# Recognizing the helix and strand surface of a RelE/StbE toxin

The target, a bacterial addiction module toxin of the RelE/StbE family, poses a problem of mixed chemistry. Its site combines aliphatic side chains from helices and strands with lysines, arginines, acidic residues and polar backbone groups. A partner must cover the nonpolar surface while compensating any polar groups it strips of water.

Target sequence: MDKVTKALKALNEYERKVAKLILEKIIRKDFSNLDIKKLKSREDIFRIRKGKIRIIYRIDKKGEVFILTIERRSDKTYKGL

Starting design, a 67-residue minibinder: QSPDEQVVAALITLIRRLAGSGKSPDSAVAAFSRAWDLYSGANFNDPEQKRRALREIFEEYERWRSQ

Here is the predicted structure of the unmutated complex.
């Protein structure tokens, strides 16, 4: 099972609503109020982060957005507890 | 390729097409919202509901594309 499929299947109800809102903003090309980081290896690849959700996308020279992957960070035992 | 993987692949393809289109952002968001709701509403333990969701996601994309 590939990583994206695993991530989407693991989303809870709240996380599905969050992912939906982020993806709607991406479709509108509205990147305001998103936690975005450029990946070191590529000038055209970015990561959006919200809670446990990560969305990786590419922007081409025309400004068109391509979703590369969607990830869910796994819950790990809370070491700081 | 499992039905869940096929549904997710279709959804990702739709998102990529909608994000890169020259069409109205509002129409693209509406098509995405319906497809996402079909995916989110599918019973994860029922393969038939997953296959139905796949078919309906494809149909939403085709309706949007033909406009």
């Amino acid at each position: 099972m590939d990583k994206v499929t695993k991530a989407l299947k693991a989303l809870n109800e709240y996380e599905r609503k969050v992912a939906k809102l982020i993806l709607e903003k991406i479709i509108r090309k509205d990147f305001s109020n998103l936690d975005i980081k450029k990946l070191k290896s590529r000038e055209d690849i970015f990561r959006i982060r919200k809670g446990k959700i990560r969305i990786i996308y590419r922007i081409d020279k025309k400004g068109e957005v391509f979703i590369l992957t969607i990830e869910r960070r796994s819950d790990k035992t809370y070491k700081g507890l | 390729q499992s039905p869940d993987e096929q549904v997710v692949a279709a959804l990702i393809t739709l998102i990529r097409r909608l994000a890169g289109s020259g069409k109205s952002p509002d129409s693209a968001v509406a098509a995405f919202s319906r497809a996402w709701d079909l995916y989110s509403g599918a019973n994860f333990n029922d393969p038939e509901q997953k296959r139905r969701a796949l078919r309906e996601i494809f149909e939403e994309y085709e309706r949007w594309r033909s406009q």

Every structure and every effect on binding described here comes from computation rather than experiment. Each design is compared with the working design, the best one up to that point.

## 1. Tyr39→Leu

Tyr39→Leu leaves a much weaker binder, by prediction. Tyr39, on the binder's second helix, rests against target Leu8 and hydrogen-bonds to its backbone. With leucine, the binder cannot be placed reliably on the target. Ring and hydroxyl disappear together, so this swap alone cannot separate their contributions. Tyrosine stays.

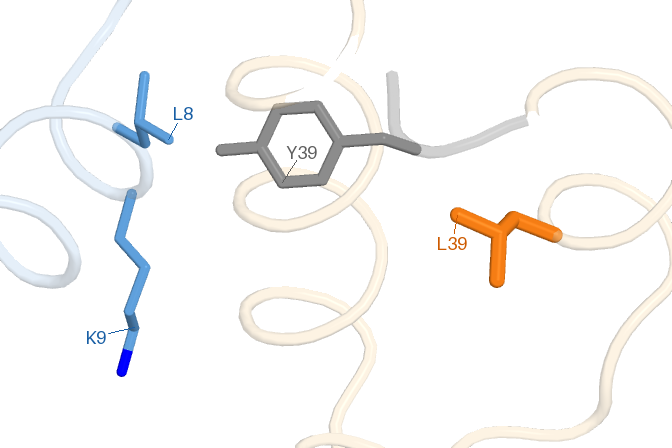
Tyr39→Leu overlaid on the earlier pose near target Leu8 and Lys9, with the old side chain gray, the new one orange and target residues blue. Dashes in these pictures mark polar contacts in a single prediction; the text counts only contacts that most of the models share.

## 2. Trp36→Arg

Trp36→Arg is expected to bind far less well than the working design. Trp36, also on the second helix, lies against target Leu8, Arg16, Ala19, Lys20 and Leu23, and hydrogen-bonds to the backbone of that arginine. No trustworthy complex emerges after the swap. A cation probably suits this partly nonpolar, positively bordered patch poorly, and tryptophan is retained.

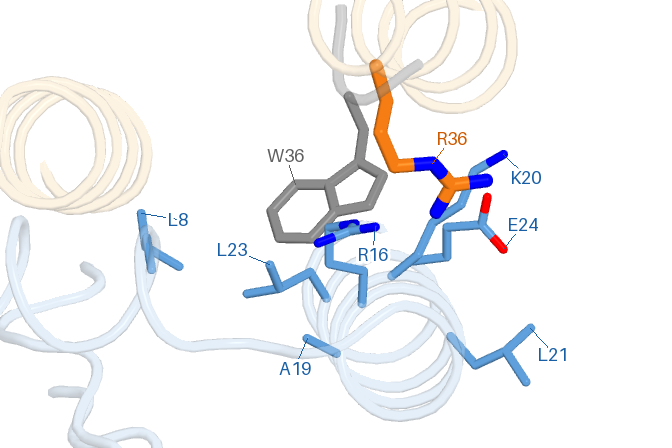
Trp36→Arg overlaid on the earlier pose, among target Leu8, Arg16, Ala19, Lys20 and Leu23.

## 3. Trp36→Ile

The binder is modified through Trp36→Ile, and its predicted affinity falls sharply. Again, no dependable binding arrangement replaces the tryptophan's contacts. Isoleucine is nonpolar but short and branched, which suggests that hydrophobicity cannot substitute for the broad face of an indole. The swap is dropped.

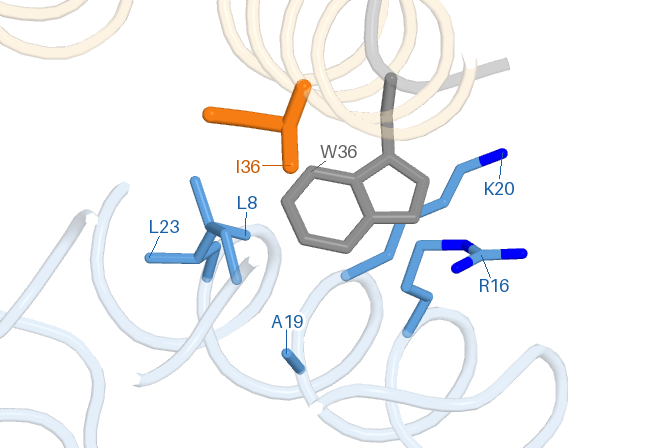
Trp36→Ile with target Leu8, Arg16, Ala19, Lys20 and Leu23.

## 4. Ala19→Val

Here is what Ala19→Val does to the binder: it keeps computed affinity about the same. Binder Ala19, on the first helix, touches target Ile27 and Val65. Valine keeps Val65 and trades Ile27 for target Ile26 and Ile67. The added methyl groups apparently redistribute the packing without improving it, so alanine remains.

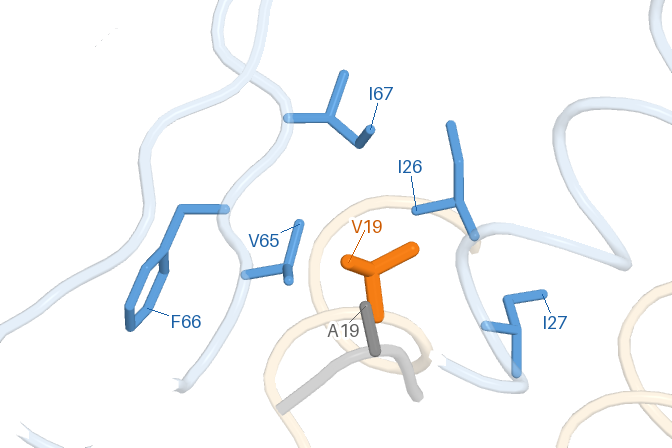
Ala19→Val beside target Ile26, Ile27, Val65 and Ile67.

## 5. Trp36→Glu

Trp36→Glu leaves a binder predicted to be far weaker. A carboxylate could in principle pair with target Arg16 or Lys20, but the modelled complex is too uncertain to assign contacts. With both charges faring badly here, the likely common cause is loss of the indole's packing. The working design is unchanged.

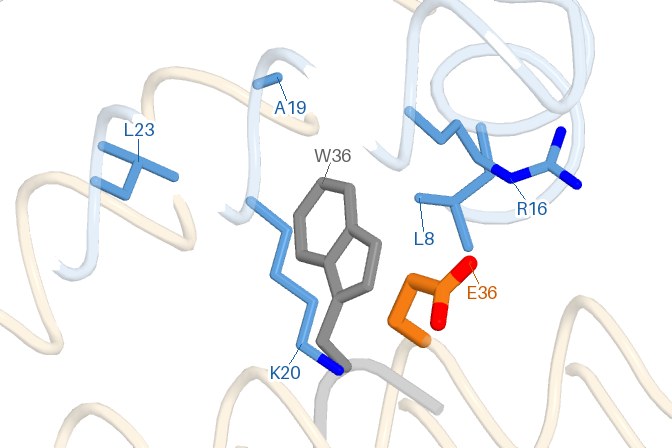
Trp36→Glu amid target Leu8, Arg16, Ala19, Lys20 and Leu23.

## 6. Ile12→Phe

In predicted binding, Ile12→Phe makes the binder superior to the working design. Ile12, on the first helix, meets only target Val4. Phenylalanine keeps that contact and extends to the target's strand residues Ile67 and Ile70, while binder Ala19 also gains Ile67. The longer side chain plausibly spans a gap between helix and strand. Phe12 is carried forward.

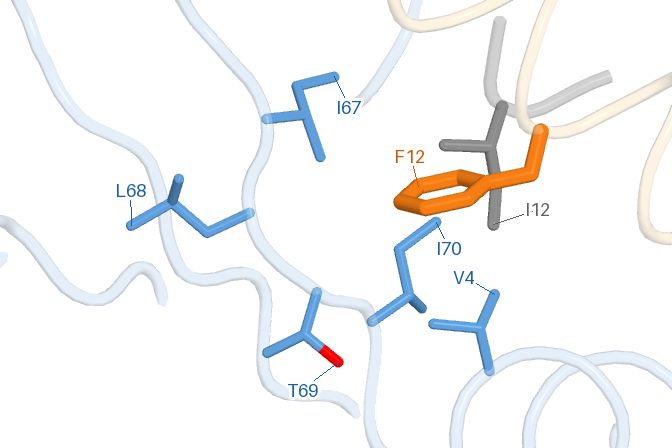
Ile12→Phe with target Val4, Ile67 and Ile70.

## 7. Ala19→Pro

With Ala19→Pro, the binder's modelled affinity falls. Proline retains alanine's contact with target Ile67 and adds target Val65, but binder Phe12 loses its hold on Ile67. Proline lacks an amide hydrogen and constrains the backbone, so it may distort the first helix enough to shift that ring. The swap is set aside.

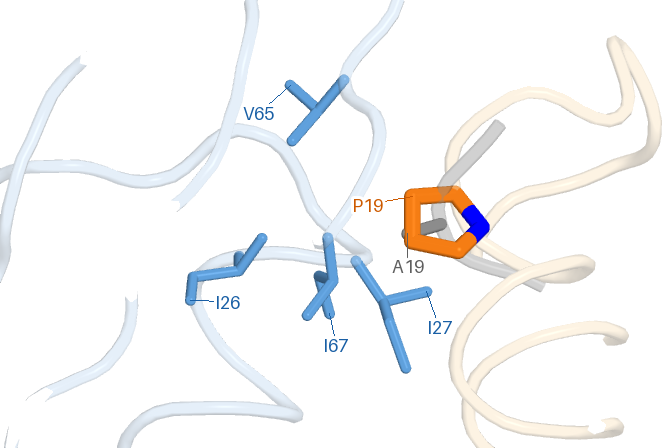
Ala19→Pro near target Ile26, Ile27, Val65 and Ile67.

## 8. Tyr39→Phe

Tyr39→Phe keeps predicted affinity essentially unchanged. In the working design, Tyr39 contacts target Leu8 and Arg16 and hydrogen-bonds to the Leu8 backbone. Phenylalanine preserves only the packing against Leu8. Set beside the large loss with leucine, this implies that the aromatic ring matters more than the hydroxyl. Tyr39 stays.

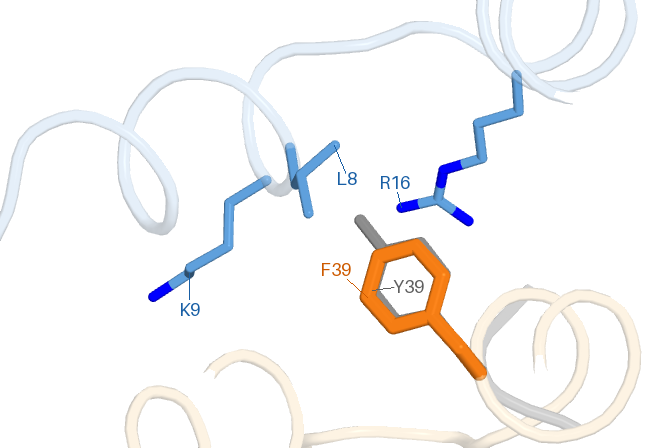
Tyr39→Phe alongside target Leu8, Lys9 and Arg16.

## 9. Asn43→Asp

Asn43→Asp yields a stronger binder, as computed. Neither residue makes a persistent target contact from this loop position. Elsewhere, binder Glu5 gains packing and a backbone hydrogen bond with target Asp2, although this brings like charges together. Binder Ala19, Val29 and Trp36 lose contact with target Ile67, Ile27 and Leu8, respectively.

These shifts do not clearly explain the gain; longer-range attraction to the site's basic residues is one possibility. Asp43 joins Phe12 in the working design.

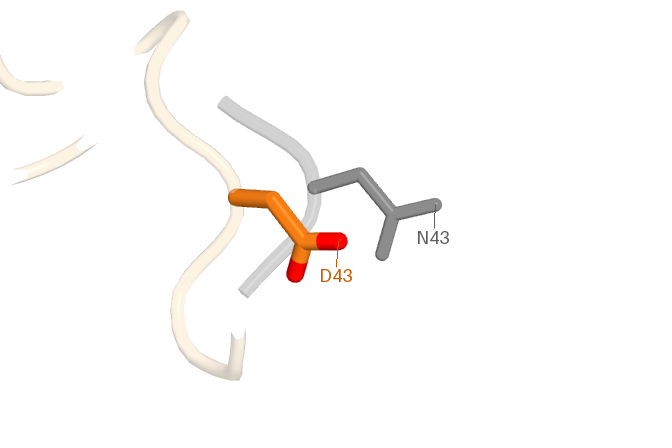
Asn43→Asp, with no target residue near enough to be drawn.

## 10. Asp26→Gln

Asp26→Gln is predicted to make the binder inferior to the working design. Asp26, on the second helix, forms a salt bridge with target Arg28, whereas glutamine finds no lasting partner. Several first-helix contacts rearrange too, with binder Val8 replacing Asp4 against target Lys9. Losing the polar link to Arg28 is the simplest explanation, and aspartate is kept.

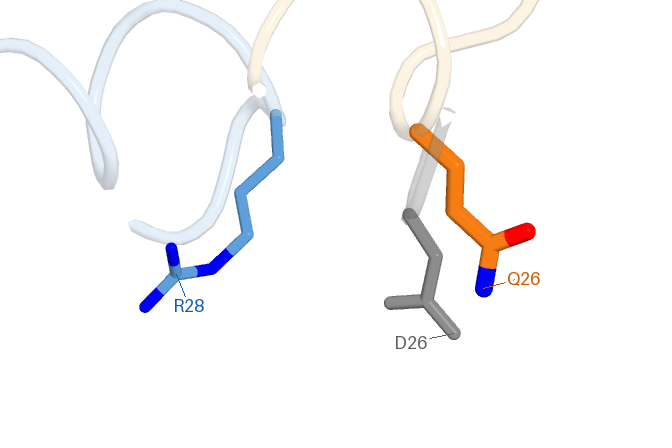
Asp26→Gln and target Arg28.

## 11. Trp36→Tyr

When the binder is modified through Trp36→Tyr, its computed affinity drops. Tyrosine still lies against target Arg16, Lys20 and Leu23, and adds a hydrogen bond to the Arg16 backbone, but it misses target Ala19. The binder's first helix also loses contacts with target Lys29, Glu64 and Val65. A smaller aromatic ring seems to fill the patch only partly, so Trp36 remains.

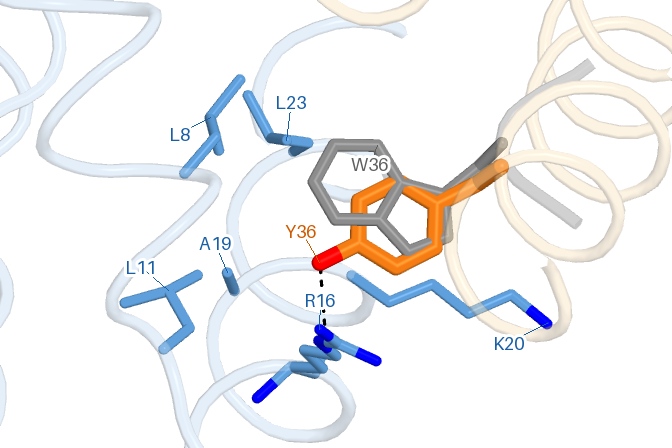
Trp36→Tyr among target Arg16, Ala19, Lys20 and Leu23.

## 12. Phe12→Arg

Phe12→Arg has little effect on predicted affinity. Phenylalanine packs against target Val4, Ile67 and Ile70. Arginine keeps Val4, forms a salt bridge with target Asp2 and hydrogen-bonds to the Ile67 backbone. Polar bonds apparently offset the lost packing, giving a different way to reach the same strand. Phe12 is retained.

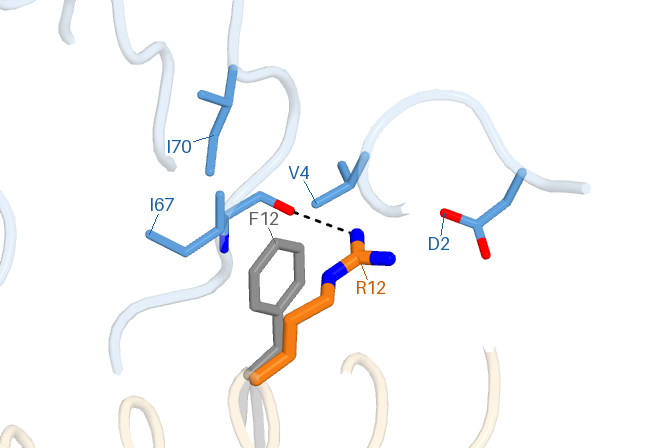
Phe12→Arg with target Asp2, Val4, Ile67 and Ile70.

## 13. Ala19→Ser

Ala19→Ser leaves a binder expected to be stronger. Binder Ala19 now touches target Val65 and uses its own backbone to hydrogen-bond with target Lys29. Serine preserves both interactions and adds a hydrogen bond to the Val65 backbone, although binder Leu18 parts from target Ile27. Its small hydroxyl probably satisfies a polar group on the strand without crowding it. Ser19 is carried forward.

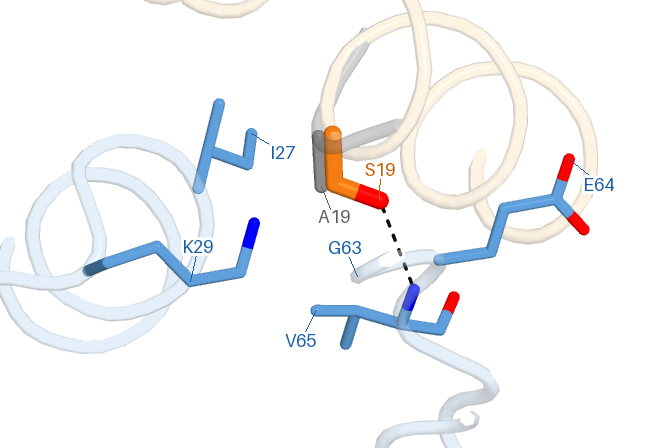
Ala19→Ser near target Ile27, Lys29, Glu64 and Val65.

## 14. Asp26→Asn

In modelled binding, Asp26→Asn puts the binder on par with the working design. The salt bridge to target Arg28 becomes a hydrogen bond. Asparagine matches aspartate in length, whereas the longer glutamine loses the contact, so geometry appears to count for more than formal charge. Asp26 stays.

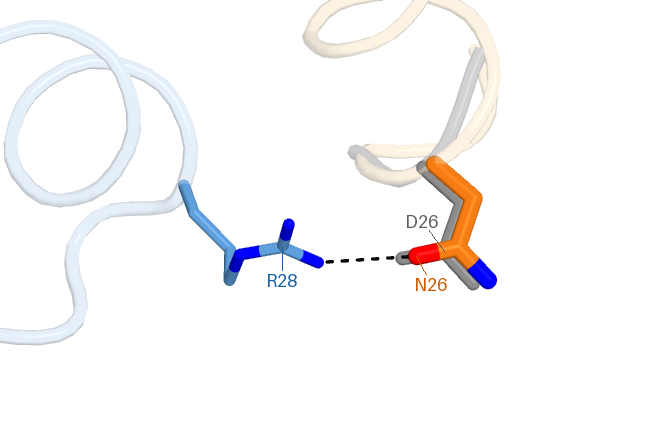
Asp26→Asn beside target Arg28.

## 15. Ala28→Val

With Ala28→Val, predicted affinity declines. Ala28, on the binder's second helix, only grazes target Ile27, while valine packs against it. Binder Phe12 and Ser19 gain strand contacts, but binder Glu5 disengages from target Asp2. The extra bulk may nudge the binder into a less favorable position, though the contacts leave the cause uncertain. Alanine is kept.

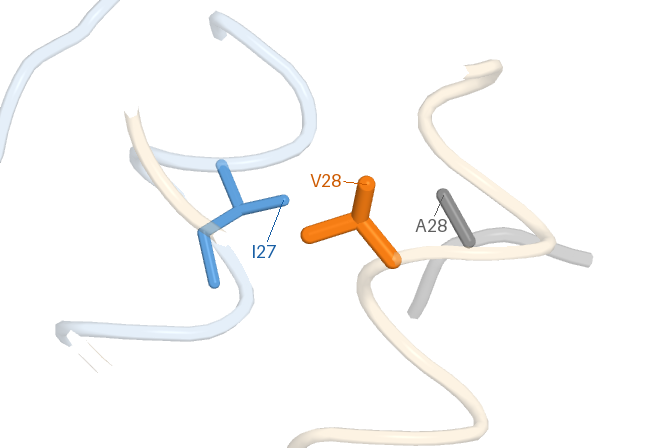
Ala28→Val and target Ile27.

## 16. Gly20→Asn

Gly20→Asn lowers computed affinity. Gly20, on the first helix, lies at the fringe of target Lys62, Gly63 and Glu64. Asparagine packs against Glu64 and hydrogen-bonds to the backbone of target Val65. However, binder Ser19 loses its own bond there, and both Ser19 and binder Ile15 stop packing against Val65. The new side chain seems to displace more useful interactions, so glycine remains.

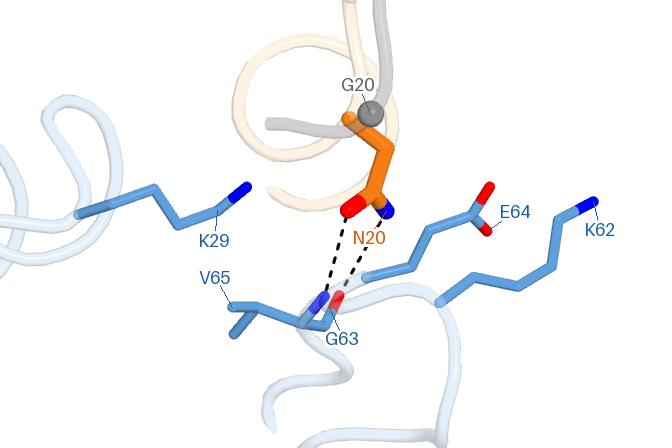
Gly20→Asn with target Lys29 and Lys62 through Val65.

## 17. Phe12→Met

Phe12→Met leaves a binder predicted to be about equally good. Methionine touches target Val4 and Ile67 but not Ile70. Binder Glu5 stops packing against target Asp2, and binder Arg16 loses its salt bridge with target Glu64. Phenylalanine, arginine and methionine all engage Ile67, unlike the original isoleucine, which points to reach as their shared advantage. Phe12 stays.

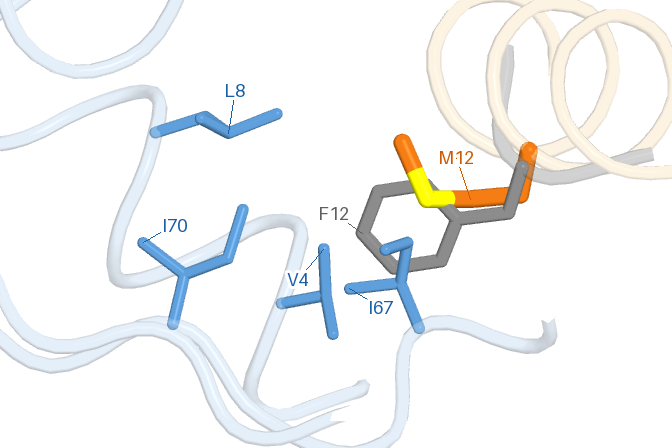
Phe12→Met among target Val4, Leu8, Ile67 and Ile70.

## What the target wants from a binder

The best design overall carries Ile12→Phe + Ala19→Ser + Asn43→Asp. It is predicted to bind far better than the starting design, and its interface is modelled with confidence.

Final sequence: QSPDEQVVAALFTLIRRLSGSGKSPDSAVAAFSRAWDLYSGADFNDPEQKRRALREIFEEYERWRSQ

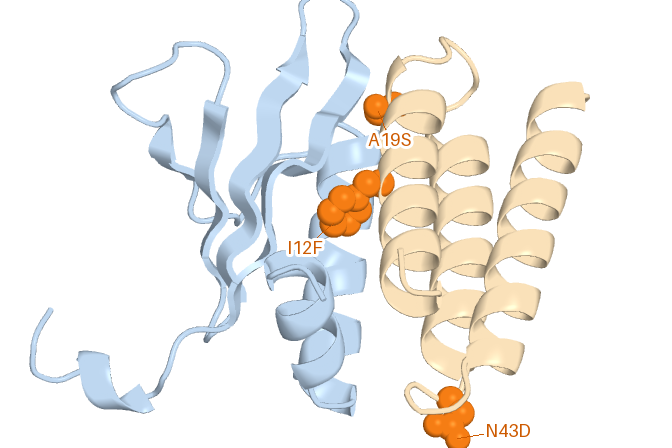
The final complex, with the target pale blue, the binder pale orange and the side chains changed from the start as orange spheres.

On the binder's second helix, the predictions favor tryptophan at position 36, covering target Arg16, Ala19, Lys20 and Leu23. They also favor an aromatic ring at 39, although it has no steady target contact in the final model. Position 26 suits a short polar partner for target Arg28, either aspartate or asparagine.

On the first helix, they favor a side chain at 12 long enough to link target Val4 and Ile67, and serine at 19 to bond with the target's Val65 backbone. Aspartate is preferred to asparagine at loop position 43, for unclear reasons. Binder Val8, Ile15, Val29 and Phe32 supply further nonpolar packing, while Asp4, Arg16 and Asp37 pair with target Lys9, Glu64 and Lys20, respectively, though no swap tests these positions.

The predictions disfavor replacing binder Trp36, as well as leucine at 39, proline at 19, glutamine at 26, and the added bulk of asparagine at 20 or valine at 28. A new contact appears to help only when it is worth more than those it displaces.